# Shaping a minibinder against OsmC

The target is osmotically inducible protein OsmC from Actinomycetes. Its site is a mostly helical surface of charged and hydrophobic side chains, bordered by loops. The binder is an 83-residue helical minibinder. All structures and binding outcomes here are computed predictions, not assay results.

Target sequence: MAELHVDVRVAAGSRVGDLSPAYVIPHPWTDGGIAVEGGGTGAHLLLTAVACCVLNDVFREAEPGIPVDGVLVGASGDFDSETWSTTAIDYDVSIDSPEAGDVIARLLETVEIVAEIPRVVRGDVTVSRR

Starting binder sequence: SMDMSKLNDKQKRIAAMVMAAALRLRGDYKYAVKKGDKDGMKKVEKMLEELMDDAKKMFPEISSDFWDDMEDEFMDMFKKAAS

Computed backbone of the complex, before any changes:
């Protein structure tokens, strides 16, 4: 079985400098936007949507009370070359914050659980042309 | 300590919902500390206790020890925010 491996990284705030971005997306939580490092294929854009969803969830769940200076999310996936579907998507998250490490760990745990919601919905969401 | 790994998917979502509420209470506690509002600080501590009591009643399938561990951990986070 042949698989096509795809990687992207997205960053906002203090972590933007970690990337050599292909493009930047306007972002309600940060003036500099979301820097995107990766390609423009459908697979790259799917992973970018996942990574940005996670990134936004960090900012959303940190309000109120947890200052977030920056976020970096890496996402990767393997696409089946015969079916053109993905079999797995993995991601990692790094948060820059002056907040205590145990608070950030619980924030990340919350985000990891809420980010599972898109995977549940994908089985219930019909995609069709009008 | 609060151990999420023993929970099934539904229980993890319940725990995350309660934990998100506890994180918001920590934000309220920090605000009370900033304002020197000692009565507000004690009110938020009581709200954390009530949140866990409610979780125990509403979700008996999750052990009381889990909720007690969450309360202890967040109370420690409150104390650190005050120092």
């Amino acid at each position: 079985m042949a698989e096509l491996h795809v990687d992207v990284r997205v960053a906002a705030g203090s972590r933007v400098g970690d990337l050599s971005p292909a493009y930047v997306i306007p972002h309600p939580w940060t003036d500099g936007g979301i820097a995107v490092e990766g390609g423009g294929t459908g697979a790259h854009l799917l992973l970018t949507a996942v990574a940005c969803c996670v990134l936004n969830d960090v900012f959303r769940e940190a309000e109120p009370g947890i200052p977030v200076d920056g976020v970096l999310v890496g996402a990767s996936g393997d696409f089946d070359s015969e079916t053109w579907s993905t079999t797995a998507i993995d991601y990692d998250v790094s948060i820059d914050s002056p907040e205590a490490g145990d608070v950030i760990a619980r924030l990340l745990e919350t985000v990891e659980i809420v980010a599972e919601i898109p995977r549940v919905v994908r089985g219930d969401v019909t995609v069709s042309r009008r | 300590s609060m151990d999420m790994s023993k929970l099934n998917d539904k229980q993890k979502r319940i725990a995350a919902m309660v934990m998100a509420a506890a994180l918001r209470l920590r934000g309220d506690y920090k605000y009370a500390v900033k304002k020197g509002d000692k009565d507000g600080m004690k009110k938020v501590e009581k709200m954390l206790e009530e949140l866990m009591d409610d979780a125990k009643k509403m979700f008996p399938e999750i052990s009381s020890d889990f909720w007690d561990d969450m309360e202890d951990e967040f109370m420690d986070m409150f104390k650190k925010a005050a120092s």

At the start, binder helix 1 runs along the site from target I113 to target G65 and E99, while binder helix 3 meets target D102, V103 and R106. Each design adds mutations to the best binder so far, called the template. Residues belong to the binder unless labelled as the target's.

## Helix 1 and its neighbors

What's the likely effect of R26Y+V44I?

Result: Likely a gain in binding, and this design becomes the template. On helix 1, R26 forms a salt bridge with target E99 and rests on target V103. Tyrosine trades the bridge for a hydrogen bond and packs against target I66, E99 and V103, so a ring with a polar tip seems to suit this mixed patch. Position 44, on helix 2, has no lasting target contact either way, though its contribution is not separated out.

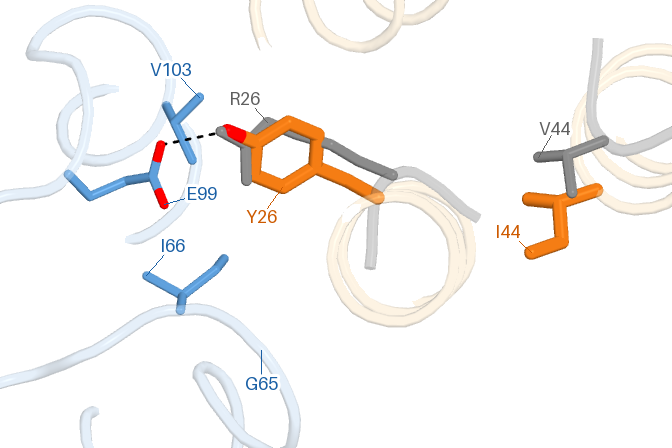
R26Y+V44I with target G65, I66, E99 and V103, showing old side chains in gray, new ones in orange and target residues in blue. Each close-up shows one of several predicted models, with close polar atoms joined by dashes; some don't hold up in repeat predictions, and the text doesn't count them.

What does M2F+M19Q do to predicted affinity?

Result: It raises it greatly, and both mutations join the template. M19 on helix 1 only packs against target R106, E109 and T110. Glutamine's amide hydrogen-bonds to the latter two and to the backbone of target R106. In the N-terminal loop, F2 keeps methionine's contact with that arginine and adds a hydrogen bond from its own backbone. L23 now meets the arginine too. The added hydrogen bonds plausibly explain the gain.

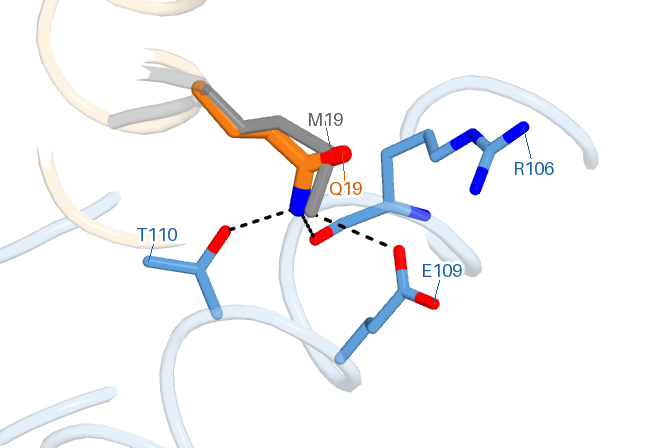
M19Q with target R106, E109 and T110.

Is Q19R+Y26L+D28L expected to hurt or help binding?

Result: It hurts badly, and the binder cannot be placed reliably on the target. All three mutations lie on helix 1. Arginine may be too long for Q19's hydrogen bonds, and leucine lacks the hydroxyl that Y26 offers target E99. D28 only grazes target P64, so it has less to lose.

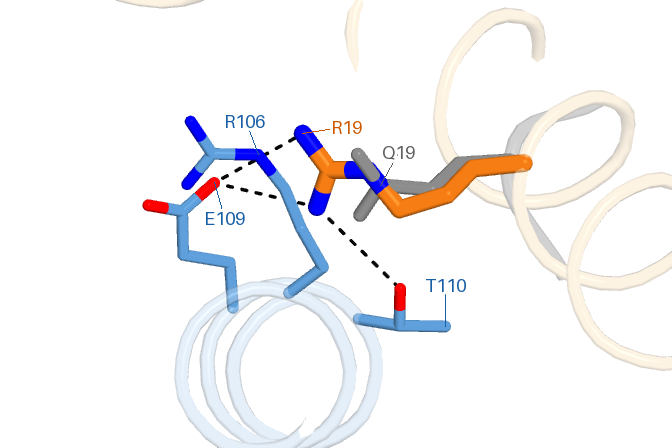
Q19R with target R106, E109 and T110.

Does A16G+E73A gain or lose affinity relative to the template?

Result: It loses a great deal of predicted affinity. A16 sits against target I113, whereas glycine, lacking the methyl group, only brushes target T110 and I113 and may loosen helix 1. On helix 3, A73 gives up the salt bridge to target R106. F2's backbone hydrogen bond also disappears, and D76 approaches the like-charged target D102. A new contact between M4 and target I113 does not compensate.

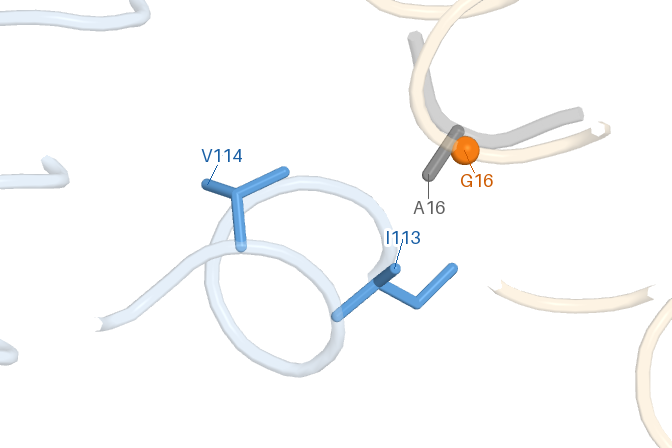
A16G with target I113 and V114.

## The N-terminal loop and the center of the site

How is F2Q+M4I likely to affect binding?

Result: A large loss is likely. Both residues lie in the N-terminal loop. I4 packs against target E109 as methionine does, but Q2 keeps neither F2's packing nor its backbone hydrogen bond with target R106. This points to position 2, where the ring may hold the backbone in place.

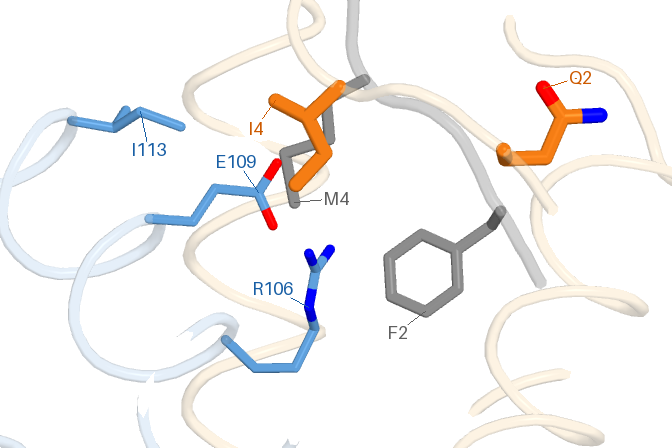
F2Q+M4I with target R106, E109 and I113.

What does M4L+Q19Y+E73R do to affinity?

Result: Predicted affinity falls sharply, and no dependable bound structure emerges. The exchange at M4, beside target E109, is chemically mild. Tyrosine, however, may be too bulky for Q19's position, and R73 puts a positive charge where glutamate pairs with the positive target R106.

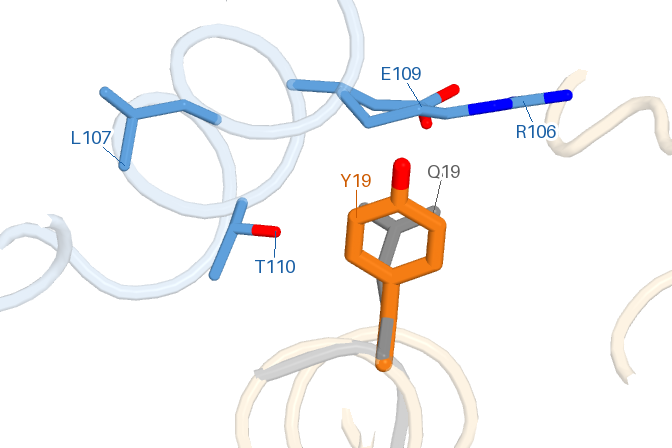
Q19Y, overlaid on the template's pose, with target R106, L107, E109 and T110.

Does F2M+D28S+M77R hurt or help binding?

Result: It hurts predicted binding severely, leaving the binder's placement uncertain. M77 on helix 3 lies against target D102 and V103, and a charged arginine may suit the valine poorly despite the neighboring acid. The design also removes F2's ring from target R106 and alters D28, at the fringe of target P64, so no one mutation can be blamed.

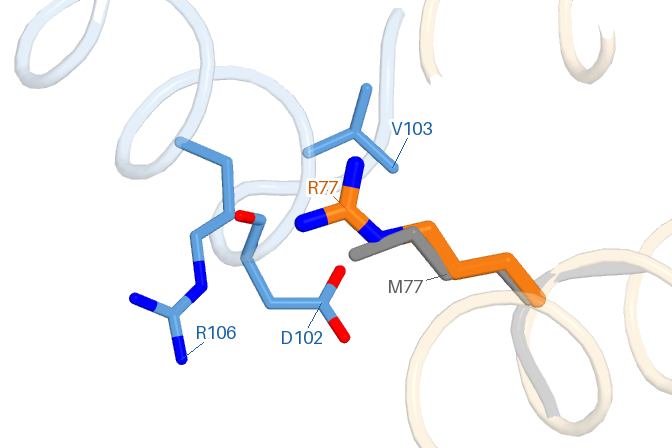
M77R, overlaid on the template's pose, with target D102, V103 and R106.

## The faces of helices 1 and 3

Does R13E+L23V gain or lose affinity against the template?

Result: It is predicted to lose heavily. R13 on helix 1 lies near the like-charged target R119, so reversing its charge looks attractive, yet E13 forms no salt bridge and only skims target I113. Farther along, L23 packs against target R106, while the shorter valine scarcely reaches target E61, I66, L107 and T110. Lost packing may outweigh any relief from repulsion.

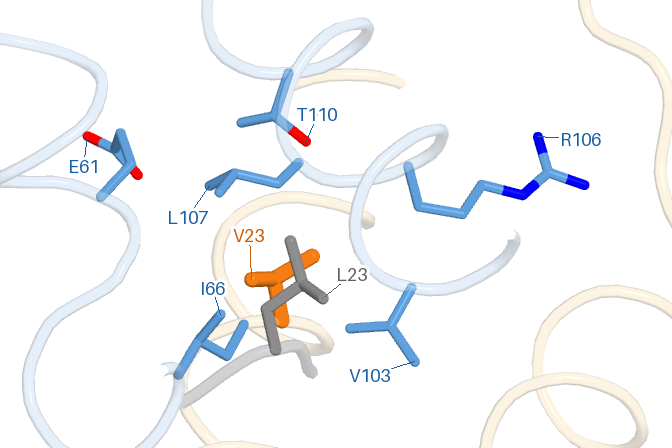
L23V with target E61, I66, V103, R106, L107 and T110.

What's the likely effect of D28S+E73Y?

Result: Likely a loss in binding. Y73 leans on target R106 and hydrogen-bonds to target D102, but helix 3 loses two salt bridges, E73 to target R106 and K80 to target D102. S28 also drops the faint contact with target P64. The neutral contacts seem an incomplete substitute for the charge pairs.

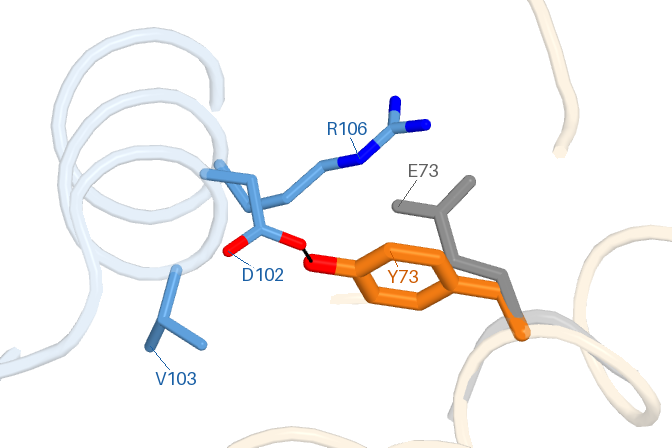
E73Y with target D102, V103 and R106.

What does Q19K+G27H do to affinity?

Result: It lowers computed affinity greatly, and the bound arrangement is unresolved. Lysine can donate hydrogen bonds but cannot accept them, so it may fail to reproduce Q19's network. Histidine adds bulk where G27 on helix 1 lightly meets target G65, possibly crowding that loop.

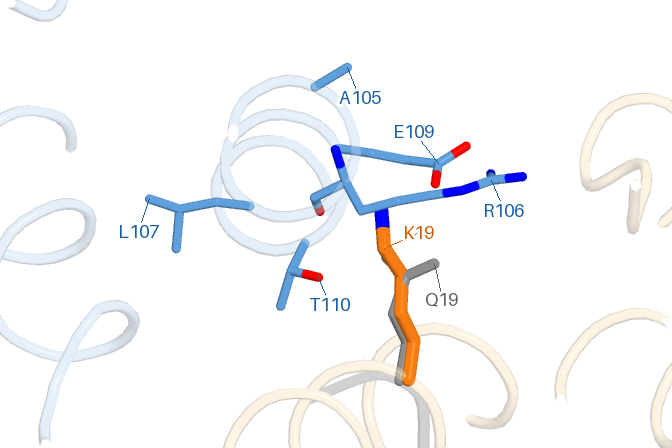
Q19K, overlaid on the template's pose, with target A105, R106, L107, E109 and T110.

Is R24M+E73L predicted to hurt or help binding?

Result: It hurts considerably. M24 on helix 1 keeps arginine's packing against target P64 but loses its salt bridge to target E61. L73 touches target R106 without balancing its charge. As with A16G+E73A, F2's backbone hydrogen bond goes, D76 nears target D102 and M4 meets target I113. The repeated pattern suggests that E73 helps organize the contacts around target R106.

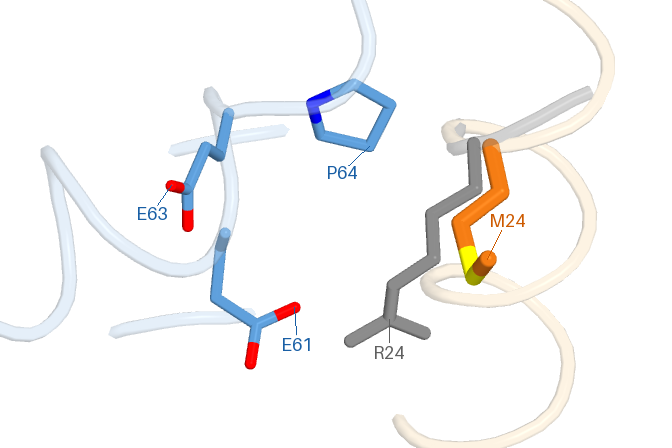
R24M with target E61, E63 and P64.

Does Q19N+Y26H gain or lose affinity compared with the template?

Result: It loses much of its predicted affinity, with no trustworthy bound structure. Both helix 1 mutations keep related chemistry but shorten the side chain. Asparagine may not span target R106, E109 and T110, and histidine may not reach target I66 and E99 as tyrosine does.

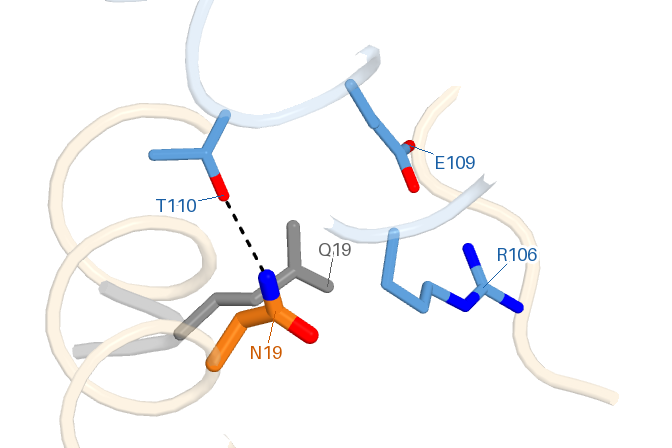
Q19N with target R106, E109 and T110.

## The rim and adjoining positions

How is K12R+M17E+E71K likely to affect binding?

Result: A gain is likely, and all three mutations enter the template. On helix 1, K12 only grazes target I113, whereas the larger arginine packs against it. Position 17 goes from no lasting contact to a faint one with target V114, and position 71 on helix 3 has none before or after. R12's packing may contribute, but the contacts leave the other two roles unexplained.

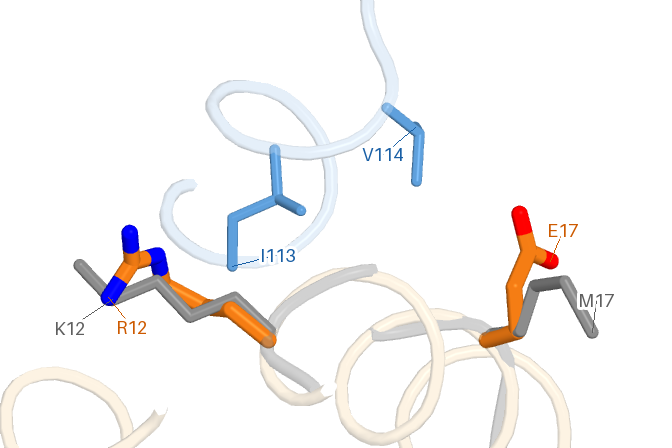
K12R+M17E with target I113 and V114.

What does F2D+E17D do to affinity?

Result: Predicted affinity drops steeply, and the binder has no reliable placement. Aspartate might seem a natural partner for target R106, but it lacks F2's broad packing surface. E17 has little contact to lose at target V114, although aspartate is generally less favorable in a helix.

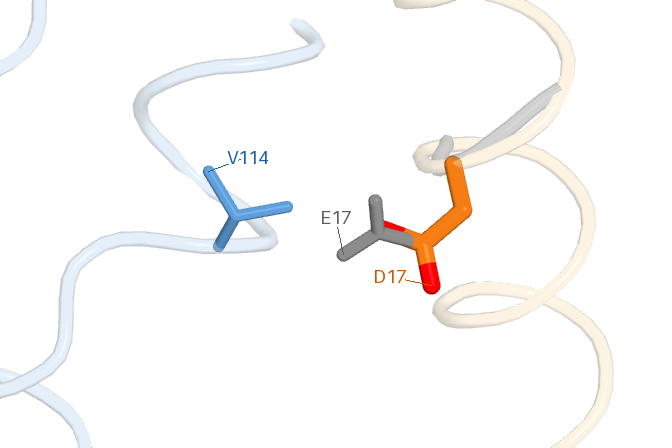
E17D, overlaid on the template's pose, with target V114.

Does F2W+R24H+E73D hurt or help binding?

Result: It hurts modelled binding greatly. W2 still rests on target R106 but loses the backbone hydrogen bond, while D73 keeps the salt bridge to that arginine. R24, which in this template only brushes target E61 and E63, becomes a histidine lying against target P64. The lost hydrogen bond may matter, but the contacts do not fully explain so large a drop.

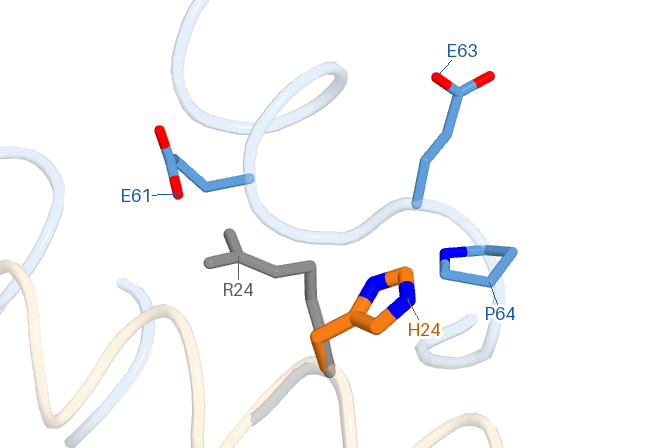
R24H with target E61, E63 and P64.

Does F2M+L23Y+K80D gain or lose affinity relative to the template?

Result: It is expected to lose by a wide margin, and no convincing complex emerges. Tyrosine may overfill L23's space between target I66 and R106. On helix 3, D80 puts a negative charge where lysine pairs with target D102, and M2 again removes the loop's aromatic ring.

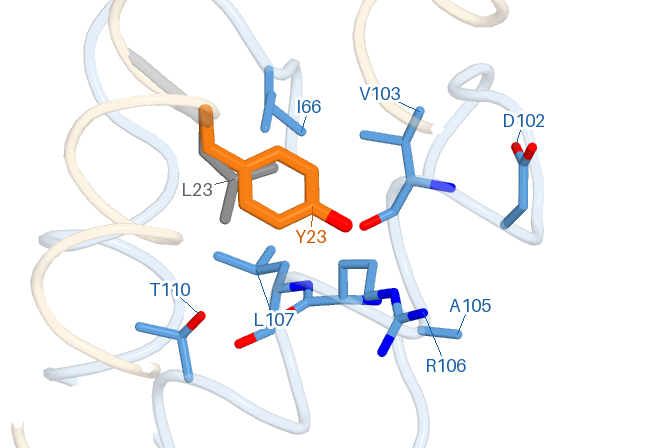
L23Y, overlaid on the template's pose, with target I66, D102, V103, A105, R106, L107 and T110.

## The whole interface

The best design carries M2F+K12R+M17E+M19Q+R26Y+V44I+E71K and is predicted to bind far better than the starting binder.

Final binder sequence: SFDMSKLNDKQRRIAAEVQAAALRLYGDYKYAVKKGDKDGMKKIEKMLEELMDDAKKMFPEISSDFWDDMKDEFMDMFKKAAS

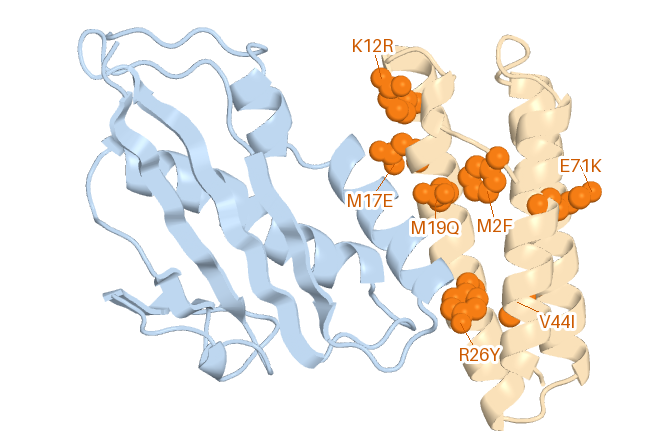
The final complex, with the target in pale blue, the binder in pale orange and side chains that differ from the start as orange spheres.

The predictions favor a binder that surrounds target R106, with phenylalanine at position 2, leucine at 23, glutamate at 73 and glutamine at 19, which also hydrogen-bonds to target E109 and T110. Toward the target's loops, they favor tyrosine at 26, alongside K30's salt bridge to target E99. On helix 3, hydrophobic M77 covers target V103 and positive K80 pairs with target D102. At the other end, small A16 and long R12 rest on target I113.

The predictions disfavor designs that replace F2 or Q19, even with close relatives, resize L23, shorten Y26, put glycine at 16, charge position 77, or disturb the charge pairs at 73 and 80. Because every design changes several residues, these preferences are inferences. Together they point to close packing combined with polar side chains of suitable length and charge.